A minibinder for an acyl-CoA thioesterase

The surface covered by the binder ran along an exposed strand edge of an acyl-CoA thioesterase from an unclassified Minwuia, taking in a neighboring helix and several arginine-bearing loops. The 70-residue binder laid its second strand against that edge, with a helix and loops on either side. All structures and binding effects described here came from computation, and none was measured.

Target sequence: MTEPKPDLTTPSIFHHWSEDTIRFGDMDATGHVNNVAFARYVETGRVPFMRSGLLPAYDDRQRFVVGNLSIRFRAQAYYPGTVRIGTGVCALGRTSMTLGHGLFSGEDCIATAETVMVYIVGGRAQALTDDMRTALQPMLLAAP

Starting binder, the first incumbent: GVNFKEFPMPEFSRAELFDLMGIRPSDLRPGDYVEFAMSPAPVEDDDKPALDENGEGEVELTITATIVRR

This is the structural model for those sequences.
Amino acid sequence: MTEPKPDLTTPSIFHHWSEDTIRFGDMDATGHVNNVAFARYVETGRVPFMRSGLLPAYDDRQRFVVGNLSIRFRAQAYYPGTVRIGTGVCALGRTSMTLGHGLFSGEDCIATAETVMVYIVGGRAQALTDDMRTALQPMLLAAP
Amino acid sequence: GVNFKEFPMPEFSRAELFDLMGIRPSDLRPGDYVEFAMSPAPVEDDDKPALDENGEGEVELTITATIVRR
Repeated sequence: MTEPKPDLTTPSIFHHWSEDTIRFGDMDATGHVNNVAFARYVETGRVPFMRSGLLPAYDDRQRFVVGNLSIRFRAQAYYPGTVRIGTGVCALGRTSMTLGHGLFSGEDCIATAETVMVYIVGGRAQALTDDMRTALQPMLLAAP
Repeated sequence: GVNFKEFPMPEFSRAELFDLMGIRPSDLRPGDYVEFAMSPAPVEDDDKPALDENGEGEVELTITATIVRR
């Protein structure tokens, strides 16, 4: 029995949104926005989400770092334009959480991404606290 | 879809990878280091080829950072 996963291509599942500008310099010799720029757009979604006050004890001594970033490219993007980035929580693990992102230019989903954030205390992965889990539960993305 | 045959391998400097993955020097203990890995691949679906006859489909890029203890 397959467990349902959030459909990151569906804008209505996201409640946290960020915006980035496609720059002329984001394009490469292929005539499309380069793959590196997509990673920057994902970061534009991740950082404000993590800094939005959701996590009760986030500071420099207790930090999340990205252990894994997966970007699924769906369509090319072009200058000029904007990218809207939806962000939410796909899953909570023992020492990590997985963020889901939908990247949209106009009405098109140009990419989706998953960011595995690992909780670090004193240079080592640590279990998410109960307070963190409670704070993150409402941010879990709806699945079909 | 995107054309996997024309999917350029991303070029990140080491500094860009640290920034992208949010890892600061203070997150590491003395002697630890970070290994980065990157792998593009076509996205495979159970019921159809990952790419069409023109080499177009979905492509996934995965970047992994591992803190390695010395």

The first candidate, F7M/I23V, greatly reduced predicted binding. The binder's Phe7 had rested against target Asn35 and Phe73, whereas methionine kept only Phe73. The shorter valine at 23 lost touch with target Val65, and binder Asp32 lost its salt bridge to Arg124. Either change could have been responsible.

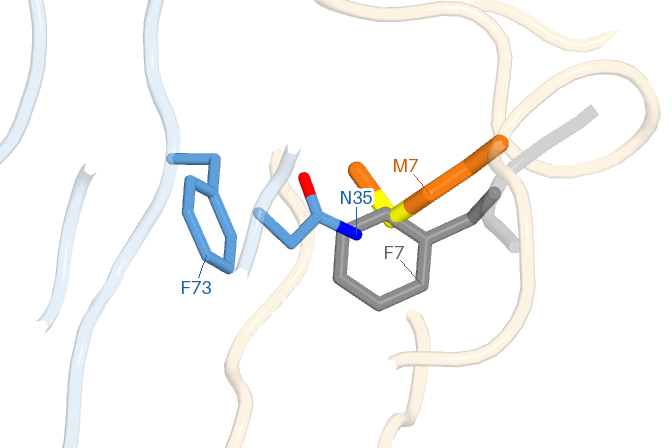
F7M beside target Asn35 and Phe73, with the old side chain gray, the new one orange and the target blue. The close-ups each come from a single predicted structure, whose polar contacts are dashed; the discussion ignores those that don't recur across predictions.

With L61N, predicted affinity fell steeply, and the complex could not be modelled reliably. Leu61, in the binder's second strand, had shared backbone hydrogen bonding with target Ile71 and leaned on Phe73. A polar amide was probably a poor partner for that ring.

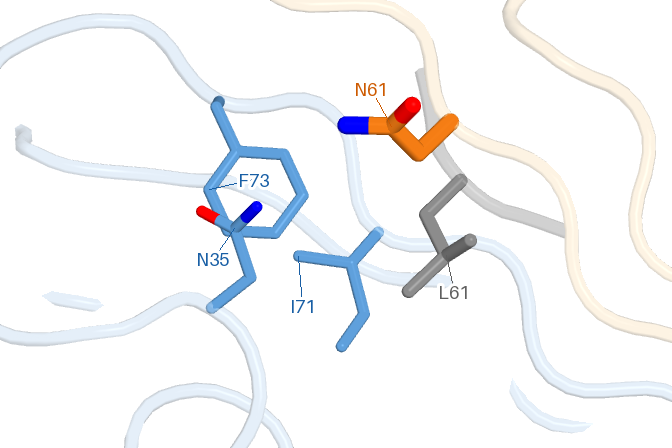
L61N laid onto the earlier pose, near target Asn35, Ile71 and Phe73.

M21T/G22Y also sharply reduced predicted binding and left the pose uncertain. Binder Met21 had touched target Val66 and Asn68, while the backbone of Gly22 hydrogen-bonded to Arg63. Threonine may have suited the helix poorly, or tyrosine may have been too bulky.

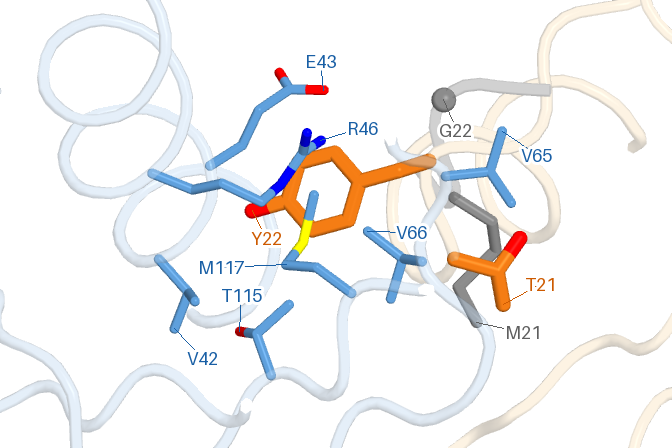
M21T/G22Y laid onto the earlier pose, among target Val42, Glu43, Arg46, Val65, Val66, Thr115 and Met117.

P8K/G22S improved predicted binding and became the incumbent. Both loop positions kept their backbone hydrogen bonds, to target Asn35 and Arg63 respectively. Binder Pro10 now met target Val36, while Glu58 let go of Arg72. The loops may have settled more favorably, though neither change could be credited alone.

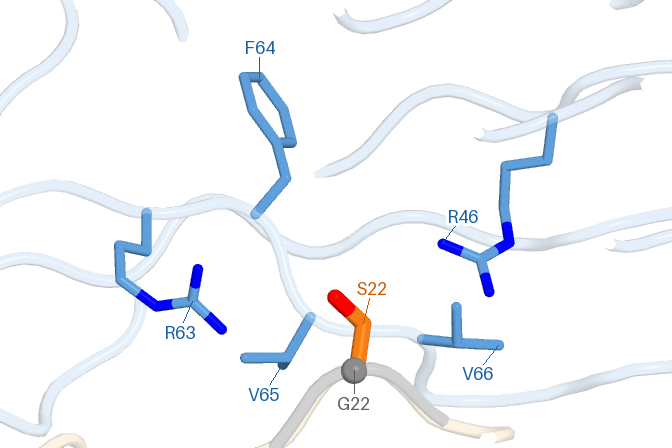
G22S near target Arg46, Arg63, Phe64, Val65 and Val66.

Next, R69Q left predicted binding unchanged, and the incumbent stayed. Glutamine preserved the contact with target Arg124 without placing a positive charge beside it, which suggested that the repulsion had cost little.

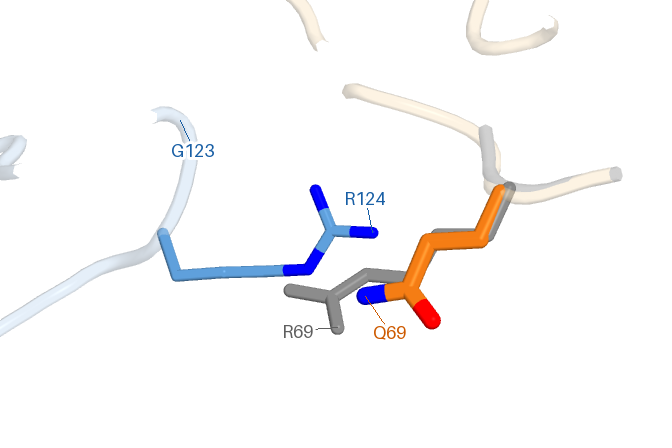
R69Q near target Gly123 and Arg124.

Predicted affinity fell far with L61R, and no dependable pose emerged. A long, charged side chain had replaced the leucine against target Phe73, presumably a poor fit for this nonpolar spot.

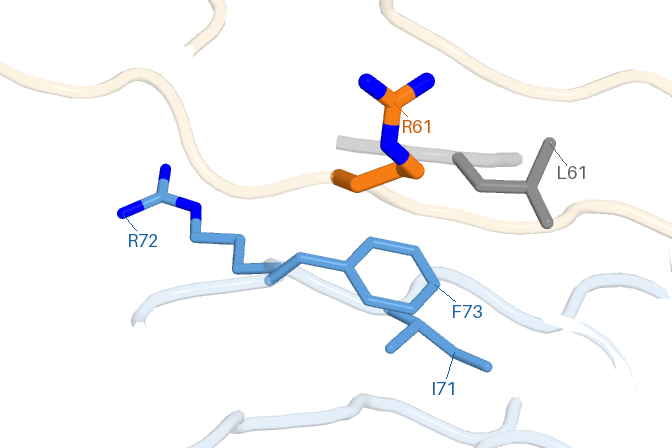
L61R laid onto the earlier pose, near target Ile71, Arg72 and Phe73.

P40V greatly improved predicted binding and joined P8K/G22S in the incumbent. Neither proline nor valine at this position in the binder's first strand made lasting contact with the target, so the interface offered no explanation. Proline lacks a backbone amide hydrogen, whereas valine has one and favors strands, so the change may have steadied the binder's own sheet.

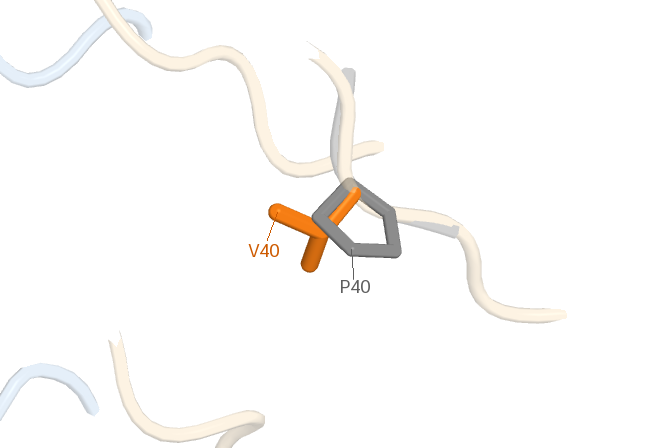
P40V, with no target residue close enough to be drawn.

After V2I, predicted binding was essentially unchanged. Isoleucine kept valine's contacts with target Phe73, Ala75 and Gln76 and also reached Arg74. The extra carbon apparently added little, and the incumbent kept valine.

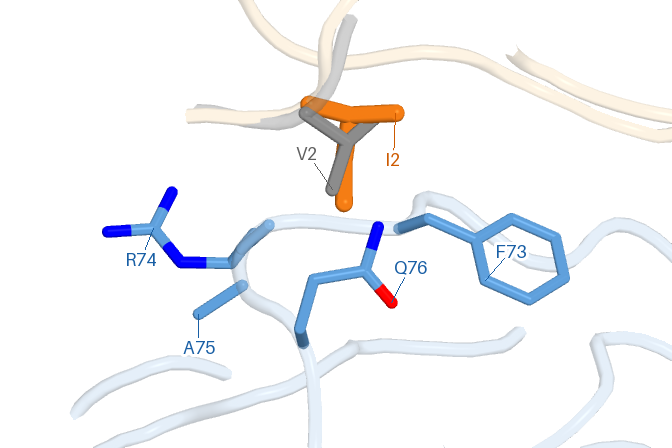
V2I beside target Phe73, Arg74, Ala75 and Gln76.

K8R likewise left predicted binding unchanged and was not retained. The binder's hydrogen bond to target Asn35 came from the backbone here, and either basic residue could supply it.

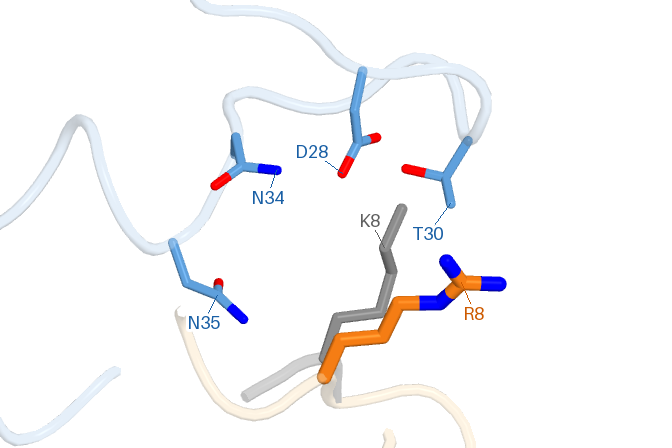
K8R near target Asp28, Thr30, Asn34 and Asn35.

For D32Y/V59N, predicted affinity fell sharply. Tyrosine gave up Asp32's salt bridge to target Arg124, and binder Arg29 and Arg69 lost contacts with the same loop. Asn59 maintained backbone pairing with target Phe73, although asparagine favors strands less than valine does. Either the lost charge or a weaker strand might have contributed.

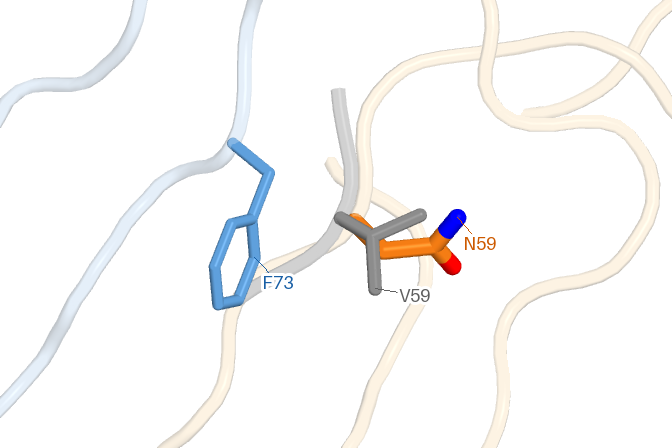
V59N beside target Phe73.

The candidate F12L/D27I came out level in predicted binding and was set aside. Leu12 kept target Val36 but lost Ala39, while Ile27 traded a salt bridge with target Arg63 for nonpolar contact with that residue and Ile120. Gains and losses may have cancelled, or all may have been small.

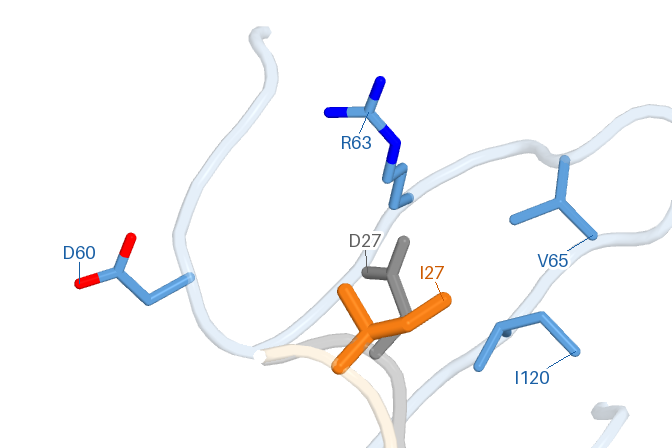
D27I among target Asp60, Arg63, Val65 and Ile120.

A65E reduced predicted binding. The binder's backbone still paired with target Gly67, and glutamate added contact with that residue. Its bulk and charge may have been awkward so close to the target's main chain.

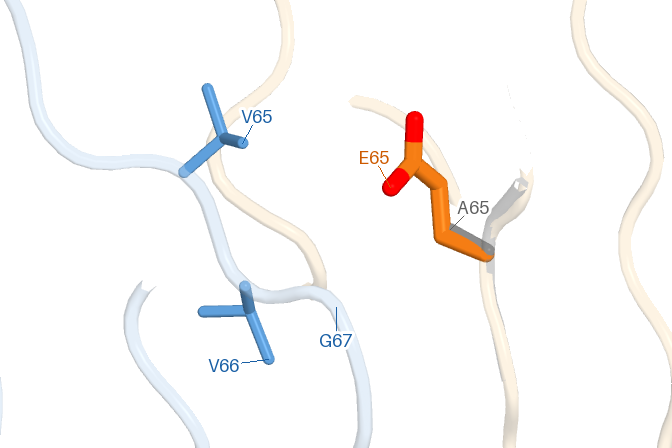
A65E beside target Val65, Val66 and Gly67.

Predicted affinity also fell with L61E. Glutamate held the backbone pairing with target Ile71 and the contact with Phe73, and gained a hydrogen bond to Asn35. That bond may have softened the loss relative to asparagine and arginine, but seemingly could not repay putting a charge against the ring.

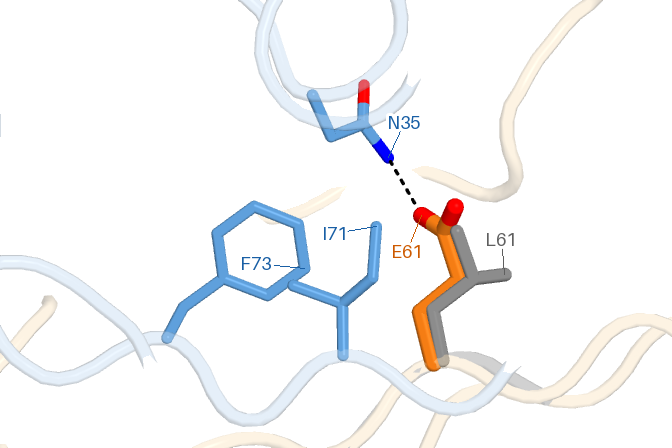
L61E among target Asn35, Ile71 and Phe73.

V59L left predicted binding unchanged, so valine stayed. Both residues engaged target Phe73 through the backbone, and exchanging one aliphatic side chain for another seemed to matter little.

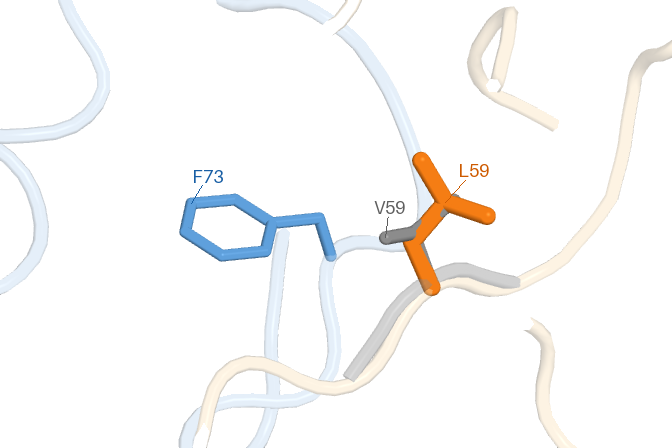
V59L beside target Phe73.

With E60K, predicted binding was again unchanged, and the incumbent stood. The binder's Glu60 had touched target Ser70 and formed a salt bridge with Arg72. Lysine kept only a contact with Arg72, but binder Glu58 took over the salt bridge, perhaps compensating.

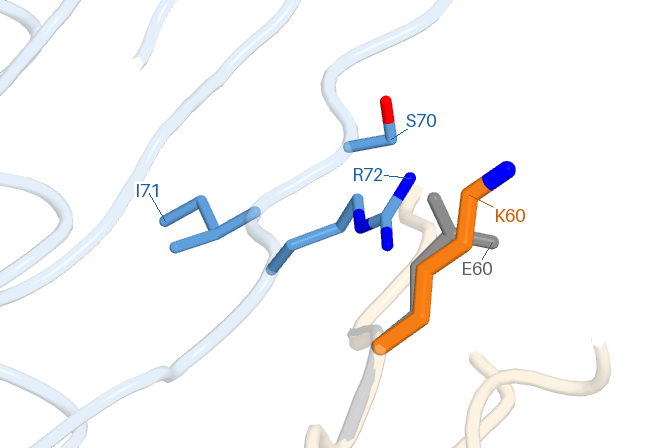
E60K near target Ser70, Ile71 and Arg72.

E58R/L61V reduced predicted binding by a large margin. Arg58 replaced a salt bridge to target Arg74 with like charges side by side, despite hydrogen-bonding to its backbone. Val61 still met target Ile71 and Phe73, while binder Gly1, Arg29 and Asp32 lost polar contacts. Repulsion was a plausible cause, but the smaller valine could not be excluded.

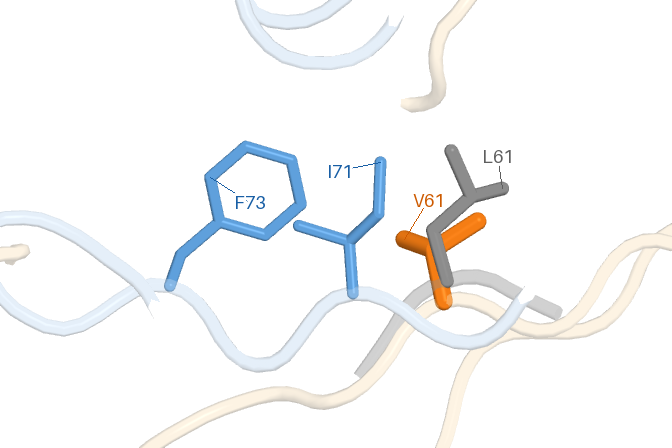
L61V beside target Ile71 and Phe73.

Predicted affinity fell with F7L/K8F. The binder's Leu7 lost target Asn35 and only grazed Phe73, while Phe8 preserved the backbone hydrogen bond to Asn35. Losing the ring at 7 seemed the likelier cause, though it was never tested alone.

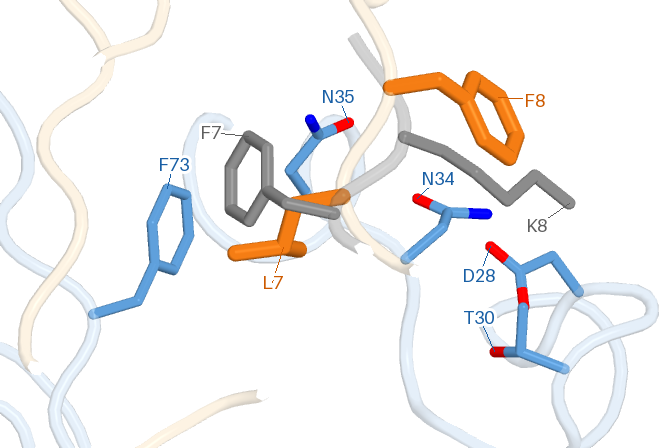
F7L/K8F near target Asp28, Thr30, Asn34, Asn35 and Phe73.

The best design overall carried P8K/G22S/P40V. Its predicted binding was greatly improved over the start, and its interface was modelled with confidence.

Final sequence: GVNFKEFKMPEFSRAELFDLMSIRPSDLRPGDYVEFAMSVAPVEDDDKPALDENGEGEVELTITATIVRR

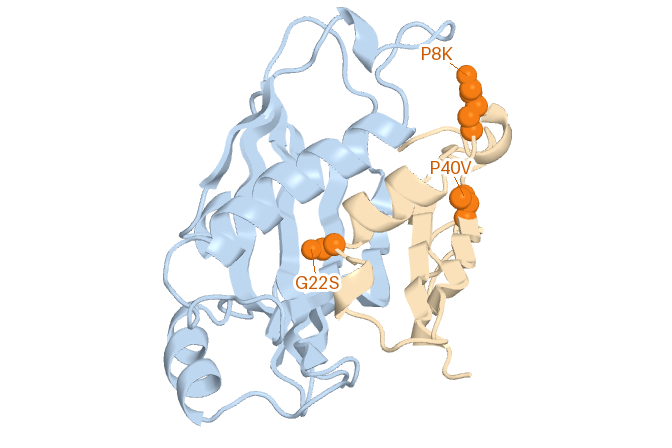
The final complex, with the target pale blue, the binder pale orange and the side chains that differ from the start shown as orange spheres.

The predictions favored a binder whose residues 59, 61, 63 and 65 paired their backbone with target Phe73, Ile71, Leu69 and Gly67. Position 61 did best with leucine against Phe73, and polar or charged replacements were disfavored. Position 65 preferred small alanine to glutamate. Behind the interface, strand-friendly valine was much preferred to proline at 40.

On evidence from paired changes only, the predictions also favored keeping Phe7 against target Phe73, Met21 and Ile23 along Val66 and Val65, a small residue at 22, lysine or arginine at 8, and acids at 32 and 58 facing target Arg124 and Arg74. Positions 2 and 59 accepted similar aliphatic residues, and 60 and 69 tolerated altered charge. An added contact alone did not ensure higher predicted affinity, and the clearest thing to avoid was a polar side chain in the nonpolar site beside Phe73.